The starting design was a 123-residue nanobody modelled against cgi121, a subunit of the EKC/KEOPS complex from Schizosaccharomyces pombe.

Target sequence: MILPLFPETQVHVFVYENVSNCAAIHEQLISQNPIYDYAFLDAATILYKKQVYSAIIRALEDRRDEQMKTKTIHSEVILSLSPKTEISSAFRQFSMTKKSKNIVVVKIDSKLTEEEEFERLDKLVEGNRVEFSDEELQKLIDFKVLKKNYKLDPSTLENPLASILSSIALRGYS

Starting nanobody: DVQLVESGGGLVQAGGSLRLSCAASGFTFSSYAMYWGRQAPGKGREWVSGISWRGGATAYASSVKGRFTISRDNAKNTLYLQMNNLKPEDTALYYCAAGLFPYSTDEADYDYWGQGTQVTVSS

Computed backbone of the complex, before any changes:
Amino acid sequence: MILPLFPETQVHVFVYENVSNCAAIHEQLISQNPIYDYAFLDAATILYKKQVYSAIIRALEDRRDEQMKTKTIHSEVILSLSPKTEISSAFRQFSMTKKSKNIVVVKIDSKLTEEEEFERLDKLVEGNRVEFSDEELQKLIDFKVLKKNYKLDPSTLENPLASILSSIALRGYS
Amino acid sequence: DVQLVESGGGLVQAGGSLRLSCAASGFTFSSYAMYWGRQAPGKGREWVSGISWRGGATAYASSVKGRFTISRDNAKNTLYLQMNNLKPEDTALYYCAAGLFPYSTDEADYDYWGQGTQVTVSS
């Protein structure tokens, strides 16, 4: 996918359910294996496509402005999901863990088509690919986790999209 | 009370320049991507340009690229469009819009709209 505000940057987003090898993937991420150069997110924290794209755009804008706080664009996406500036909290709250069952995987600066990138990723992830859609994400979300991560109250939890997107946009400015 | 108020339109000769402004109030300006659109007489709405929250990313319709420059001043809650080398086909009602989605050219994703300012380019 090409984002209109970043026409030179190709982005792919994949969703996997029932992933059996998150612990093995996590070990490879700790080892900094370059084959695993993606952002691996816990799907329990993601409710909307727009949530993921807003974090991607925030990370890309910060890279362009030389304002990144982390070492890679993929780690910057993880930070960008957070309403807060603390890097370790963002990773704890949004990253895939050894215990994750469903994941969202982001590739930025891809030189491959979506299908080519999928073929590469599918060799790394033991799970079932589902469509990156609000319908599928709503099946995988944990609303208790979402509420805690974005400090949603009962009134905002009924329609949380604007609150979540504002949190991503305002990080570091409020 | 959300308001987006455009100004700076008018009559200009072909090859001339204008600078449009869009003054925003009633919402947190820095949390919104901003856009310019236009509607020529007898035509549908056309997306013209967009700018991200802090201005780090901009995009333009192919018809205006290289001639128009979008910018924003978050301290003044103001969006701008510098229009150079104007052509008669640039004649339109120009309006600004705000949306939480900094990557969309789809009007359905915008949250707020201005009334517009008329730009007329004579030959």

Residues are numbered sequentially along each chain, not by an antibody scheme, and belong to the nanobody unless marked as the target's. Every structure and outcome here was computed, and none was confirmed by experiment.

CDR2 lay against a charged helix, where Ser52 hydrogen-bonded to target Glu61 and Arg54 formed salt bridges with target Asp62 and Asp65. Trp53, along with Pro102 and Tyr103 of CDR3, gathered around target Ile57, while Ala57, Ala59 and Thr105 met the hydrophobic loop holding target Pro4, Leu5 and Phe6. Ser31 of CDR1 touched target Leu170, and Asp109 paired with target Lys50.

The first design, A57S+F101Y, was predicted to bind slightly more weakly than the start. Ser57 traded contact with target Phe6 for a hydrogen bond to target Arg64, and Tyr101 added packing on target Tyr53. Arg54, however, lost hydrogen bonds to target Glu61 and Tyr173, which may have outweighed those gains.

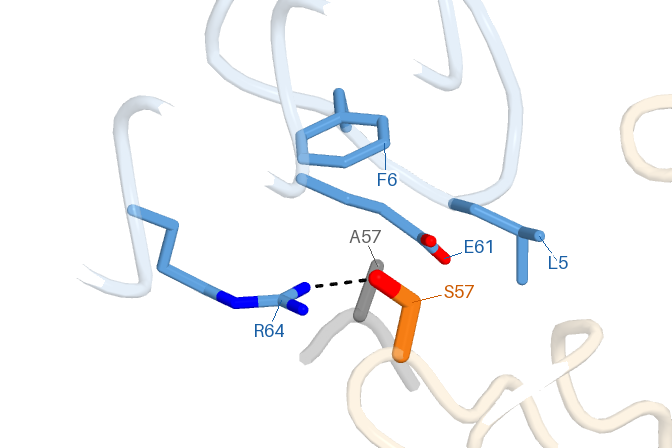
A57S beside target Leu5, Phe6, Glu61 and Arg64, with the old side chain gray, the new one orange and target residues blue. Here and below, any dashes link polar atoms that lie close in one sampled model; some don't hold up in repeat predictions, and the text doesn't count them.

The modelled grip of A57S+T105P neither tightened nor loosened relative to the start. Ser57 hydrogen-bonded to both target Glu61 and Arg64, but Pro105 gave up threonine's contact with target Pro4.

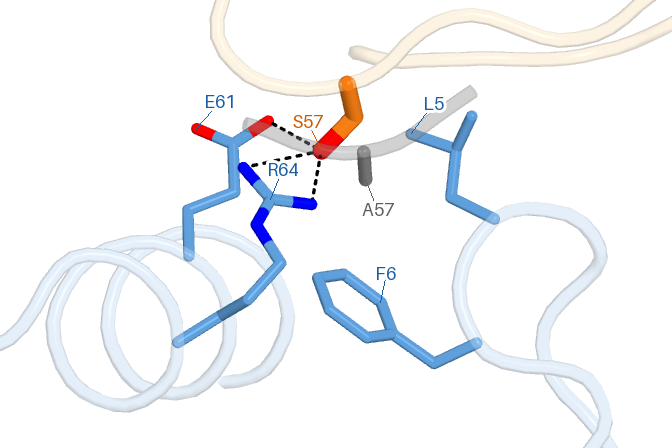
A57S with target Leu5, Phe6, Glu61 and Arg64.

For A57S+D111Q, predicted affinity stayed level. Position 111 had no lasting target contact in either form, and Ser57 made the same hydrogen bonds again. Exchanging contact with target Phe6 for these bonds appeared to be an even trade.

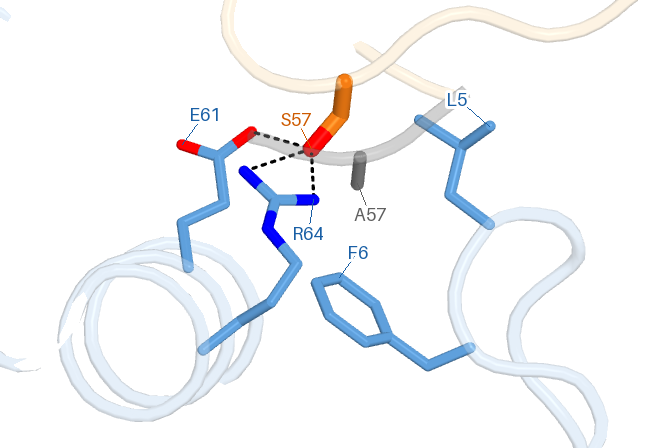
A57S near target Leu5, Phe6, Glu61 and Arg64.

A57I was predicted to bind about as strongly as the start. Isoleucine kept alanine's packing on target Leu5 and Phe6 and extended to target Glu61 and Arg64, while Arg54 and Thr105 lost some packing. Extra bulk here brought no net benefit.

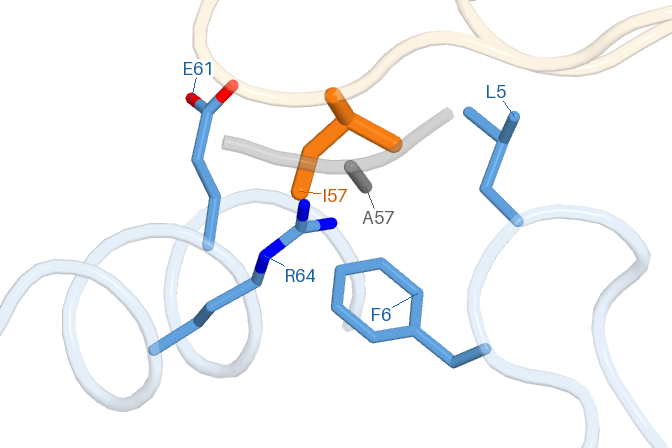
A57I among target Leu5, Phe6, Glu61 and Arg64.

With S52L+T105V, the modelled grip tightened greatly. Leu52 gave up serine's hydrogen bond and packed against target Leu5, Phe6, Ile57 and Glu61, whereas Val105 simply kept threonine's contact with target Pro4. Covering that largely hydrophobic patch with leucine is a plausible explanation, though neither mutation was tested alone. This became the best design so far.

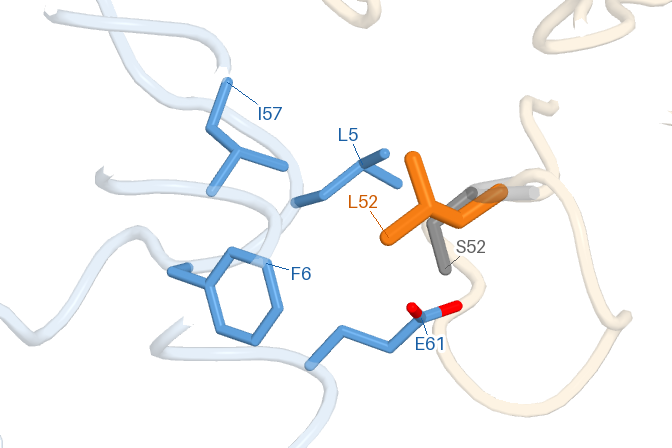
S52L with target Leu5, Phe6, Ile57 and Glu61.

For L52A+A57S+V105T, built on that new base, predicted affinity fell sharply. Ala52 only grazed target Leu5 and Glu61, and Thr105 slipped off target Pro4. Ser57's bonds to target Glu61 and Arg64 apparently could not replace the lost packing.

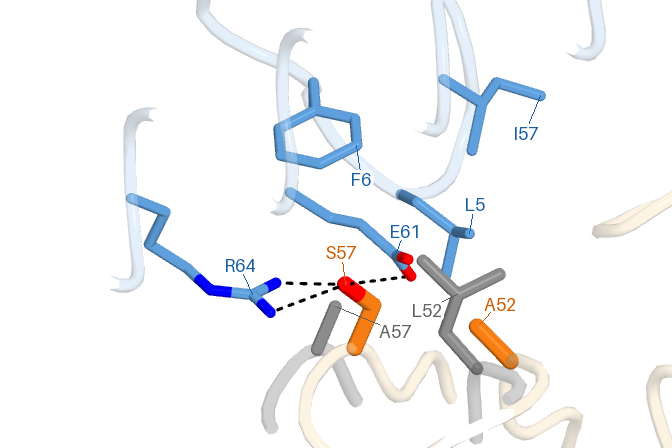
A57S and L52A with target Leu5, Phe6, Ile57, Glu61 and Arg64.

L52T+G56S+A57S+Y103F was predicted to bind more weakly than the best design so far. Thr52, Ser56 and Ser57 all hydrogen-bonded to target Glu61, but leucine's hydrophobic contacts disappeared. Phe103 kept target Pro4 and exchanged target Met1, Leu3 and Ile57 for target Leu5. Polar groups must shed water to bond at an interface, so the new bonds may have repaid too little.

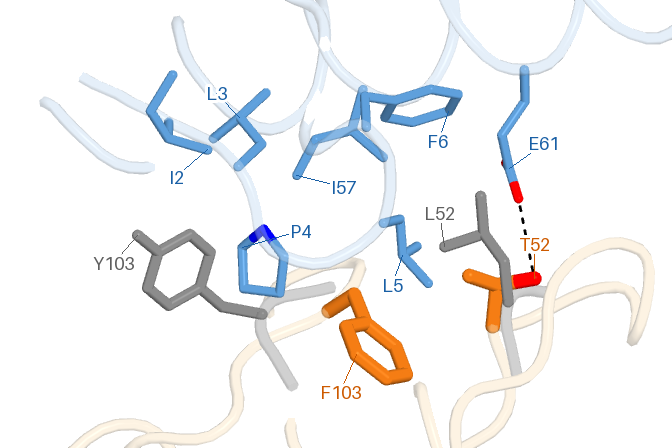
Y103F and L52T with the target's Ile2 to Phe6 stretch, Ile57 and Glu61.

The computed grip of A59I loosened. Isoleucine packed on target Pro4 and Leu5, which alanine had only brushed, but Leu52 and Trp53 both lost contact with target Ile57. The branched side chain may have nudged CDR2 out of position.

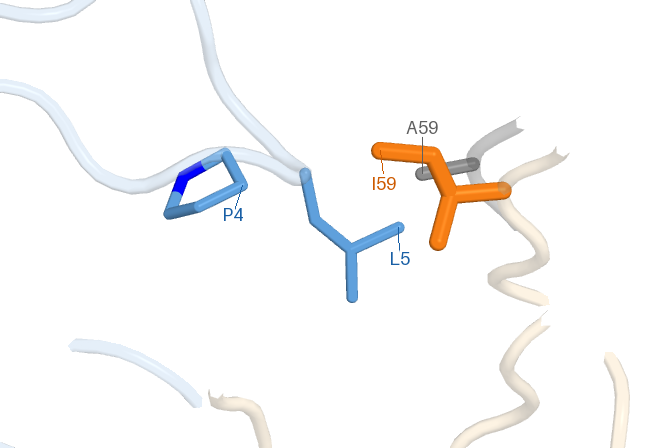
A59I beside target Pro4 and Leu5.

For L52S+A57S+V105W, predicted affinity fell far below the best design so far. Ser52 recovered its hydrogen bond to target Glu61 at the expense of leucine's packing, and the large Trp105 scarcely met target Pro4. Once more, Ser57's hydrogen bonds did not rescue a design with a very small residue at 52.

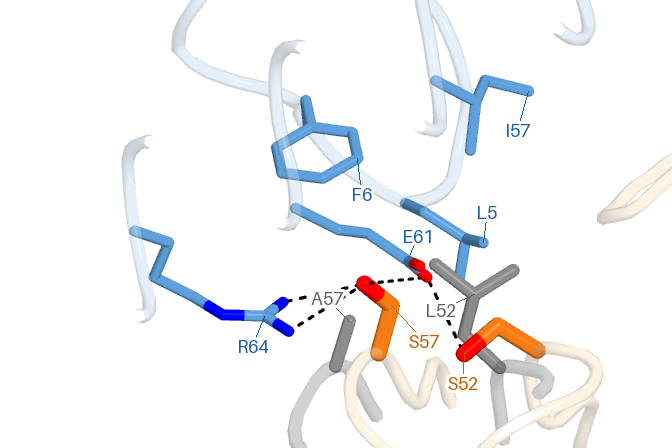
L52S and A57S with target Leu5, Phe6, Ile57, Glu61 and Arg64.

G56R+Y103F+V105T was predicted to bind more strongly. Gly56 had offered only a backbone hydrogen bond to target Arg64, whereas Arg56 formed a salt bridge with target Asp65. Phe103 settled on target Pro4 and Leu5, and Thr105 lost valine's contact. A long, positive side chain suits this acidic stretch and may explain the gain, though it was not isolated. All three mutations were carried forward alongside Leu52.

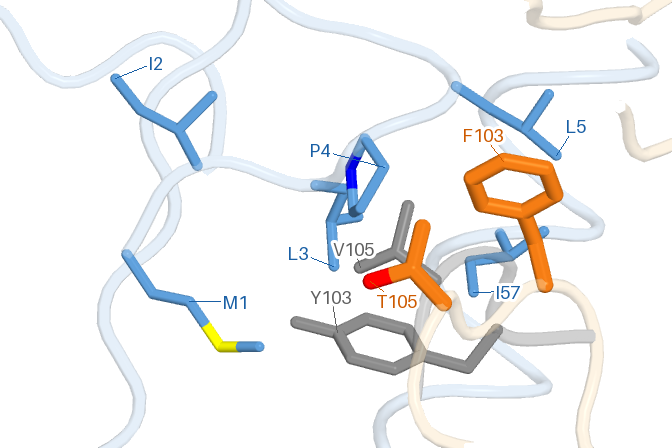
Y103F and V105T with the target's Met1 to Leu5 stretch and Ile57.

The modelled grip of S30K+S31A+L52T+A57S+A59L tightened, making it the best design so far. Lys30 packed on target Leu170, which Ala31 also held while releasing target Ser166, and Leu59 only skimmed target Pro4 and Leu5. Thr52 and Ser57 hydrogen-bonded to target Glu61, Ser57 also bonded to target Arg64, and Arg56 reached target Gln67. L52T and A57S had earlier appeared together in a losing design, so either their value depended on neighbours such as Arg56 or the other mutations compensated.

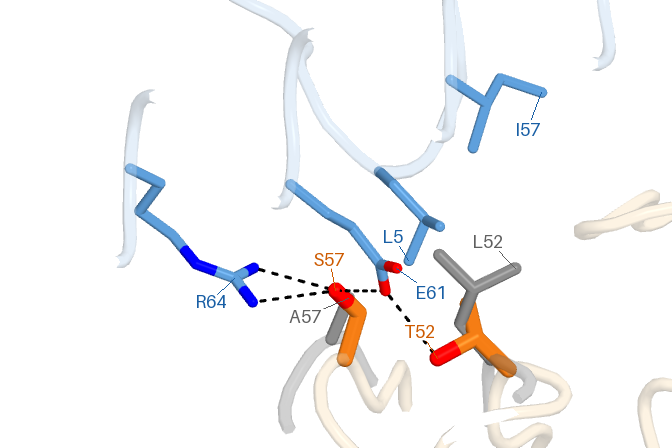
A57S and L52T with target Leu5, Ile57, Glu61 and Arg64.

For K30S+G50A+A108S, predicted affinity fell slightly. Ser30 hardly reached target Leu170, and positions 50 and 108 made no stable target contact before or after. Arg54 swapped salt bridges with target Glu61 and Asp62 for contacts with target Ala169 and Tyr173.

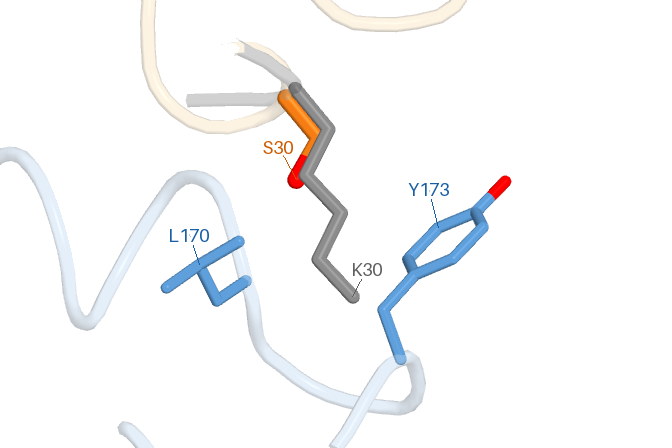
K30S beside target Leu170 and Tyr173.

K30S+G99A+A108S was also predicted to bind slightly more weakly. Ala99, like the glycine before it, stayed off the target, while position 30 again lost its packing and Arg54 shifted in the same way. The similar result suggests that the shared mutations were responsible.

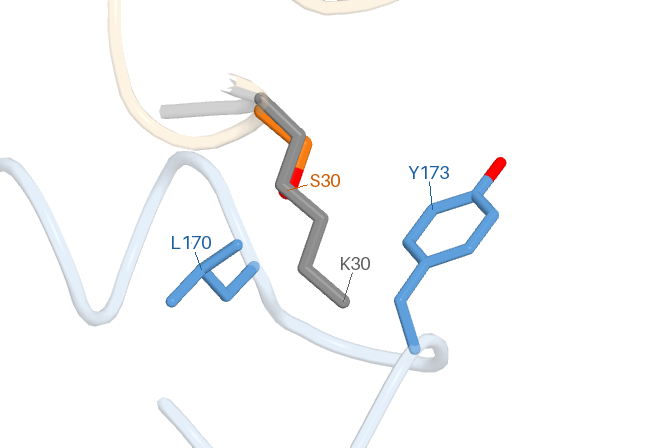
K30S with target Leu170 and Tyr173.

With K30S+G55S+A108S, the computed grip loosened, this time plainly. Beyond the familiar loss at target Leu170, the contacts offered little explanation, since neither Gly55 nor Ser55 held the target. Glycine allows backbone shapes that other residues resist, and the CDR2 turn may need that freedom.

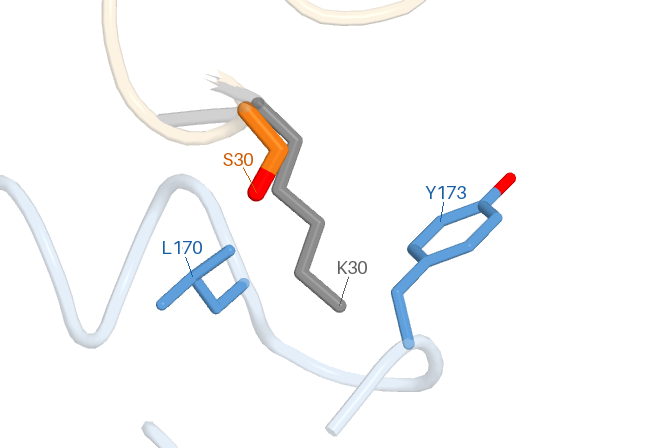
K30S near target Leu170 and Tyr173.

For R56Y+D109F, predicted affinity fell steeply. Tyr56 kept a backbone hydrogen bond to target Arg64 but lost arginine's salt bridges with target Asp62 and Asp65 and its bond to target Gln67. Phe109 abandoned the salt bridge with target Lys50. Removing charge pairing at both sites probably caused the drop, though their shares cannot be separated.

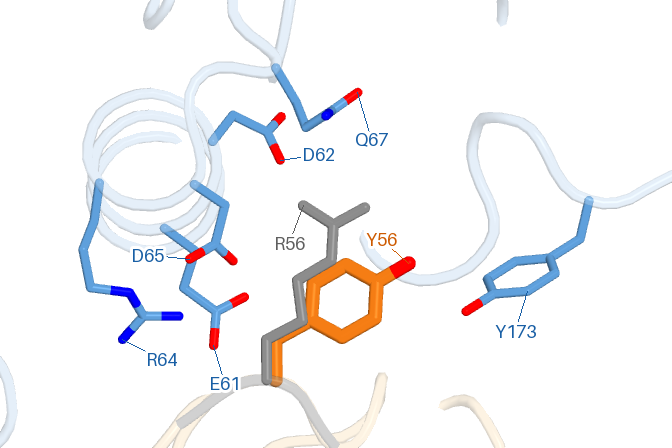
R56Y with target Glu61, Asp62, Arg64, Asp65, Gln67 and Tyr173.

K30N+E107F was predicted to bind more strongly and became the best design so far. Asn30 only brushed target Leu170 and Tyr173, and position 107 had no lasting contact as either residue. Arg56 gained a hydrogen bond to the backbone of target Glu61, while Arg54 made the same swap seen in two slightly poorer designs. The contacts do not clearly explain this gain.

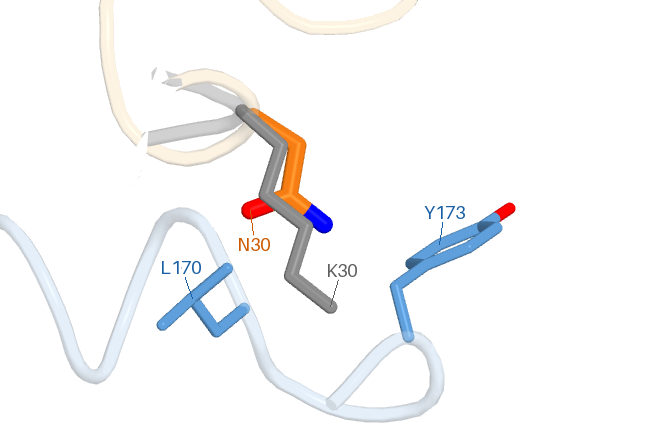
K30N beside target Leu170 and Tyr173.

The modelled grip of A108S, made alone on that design, loosened slightly. Neither side chain engaged the target, but Phe101 lost target Ile57 and Pro102 lost target Ser54. Despite some new packing elsewhere, the mutation may have subtly unsettled CDR3.

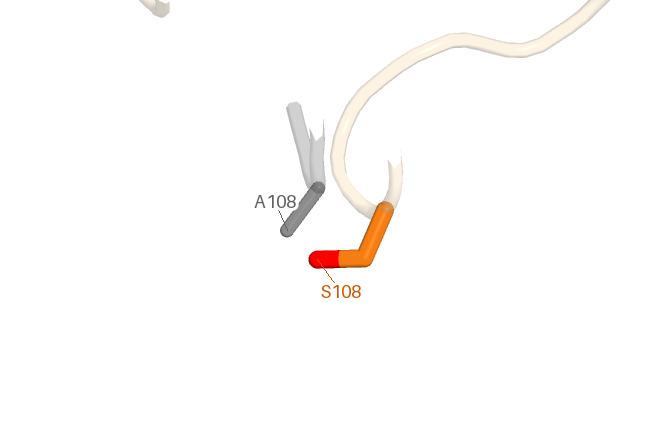
A108S, with no target residue close enough to draw.

For S104T+A108S, predicted affinity stayed level. Neither position held the target before or after, and Phe101 again lost target Ile57. Any cost of Ser108 therefore seemed small, and neither mutation was kept.

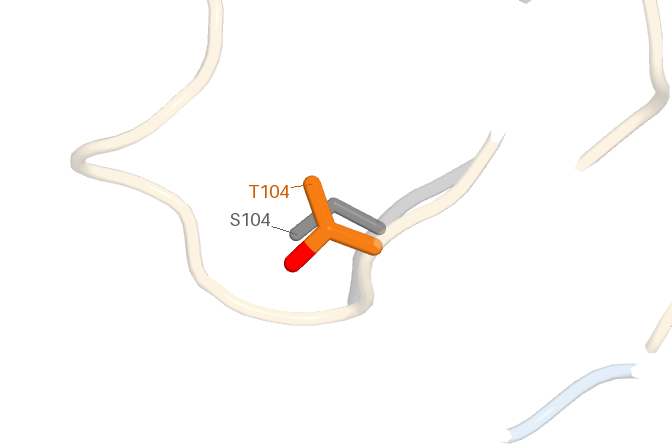
S104T, with no target residue close enough to draw.

The best design overall was the one produced by K30N+E107F. It differed from the start by S30N+S31A+S52T+G56R+A57S+A59L+Y103F+E107F and was predicted, with a confidently modelled interface, to bind far more strongly.

Final nanobody: DVQLVESGGGLVQAGGSLRLSCAASGFTFNAYAMYWGRQAPGKGREWVSGITWRGRSTLYASSVKGRFTISRDNAKNTLYLQMNNLKPEDTALYYCAAGLFPFSTDFADYDYWGQGTQVTVSS

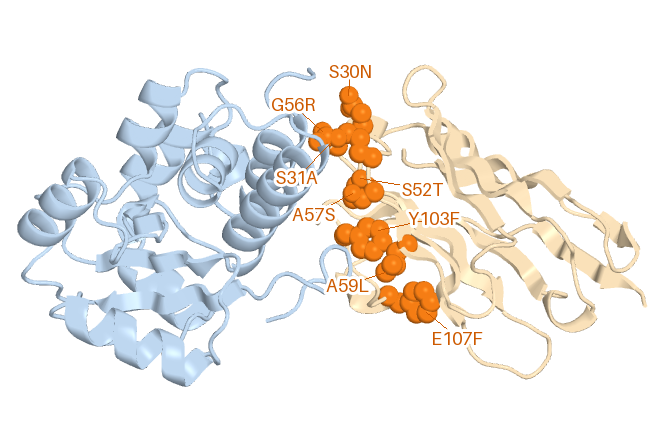
The final complex, with the target pale blue, the nanobody pale orange and side chains that differ from the start as orange spheres.

Against cgi121, the predictions favor charge pairing around a hydrophobic centre. Arg56 faces target Asp62 and Asp65, and Asp109 faces target Lys50. Trp53 packs on target Arg58 and Ala169, Leu100 on target Ala162 and Leu165, Phe101 and Pro102 on target Ile57, and Phe103 on target Leu5. Position 52 fared well either as leucine covering the hydrophobic patch or, in the company of Arg56 and Ser57, as threonine bonding to target Glu61. Asn30 and Phe107 are favored as a pair, for unclear reasons.

The predictions also favor keeping Gly55 and, more mildly, Ala108. Although much of the evidence comes from combined mutations, they argue against shrinking position 52 to alanine or serine, placing isoleucine at 59 alongside Leu52, and replacing the charges at 56 and 109 with aromatic rings.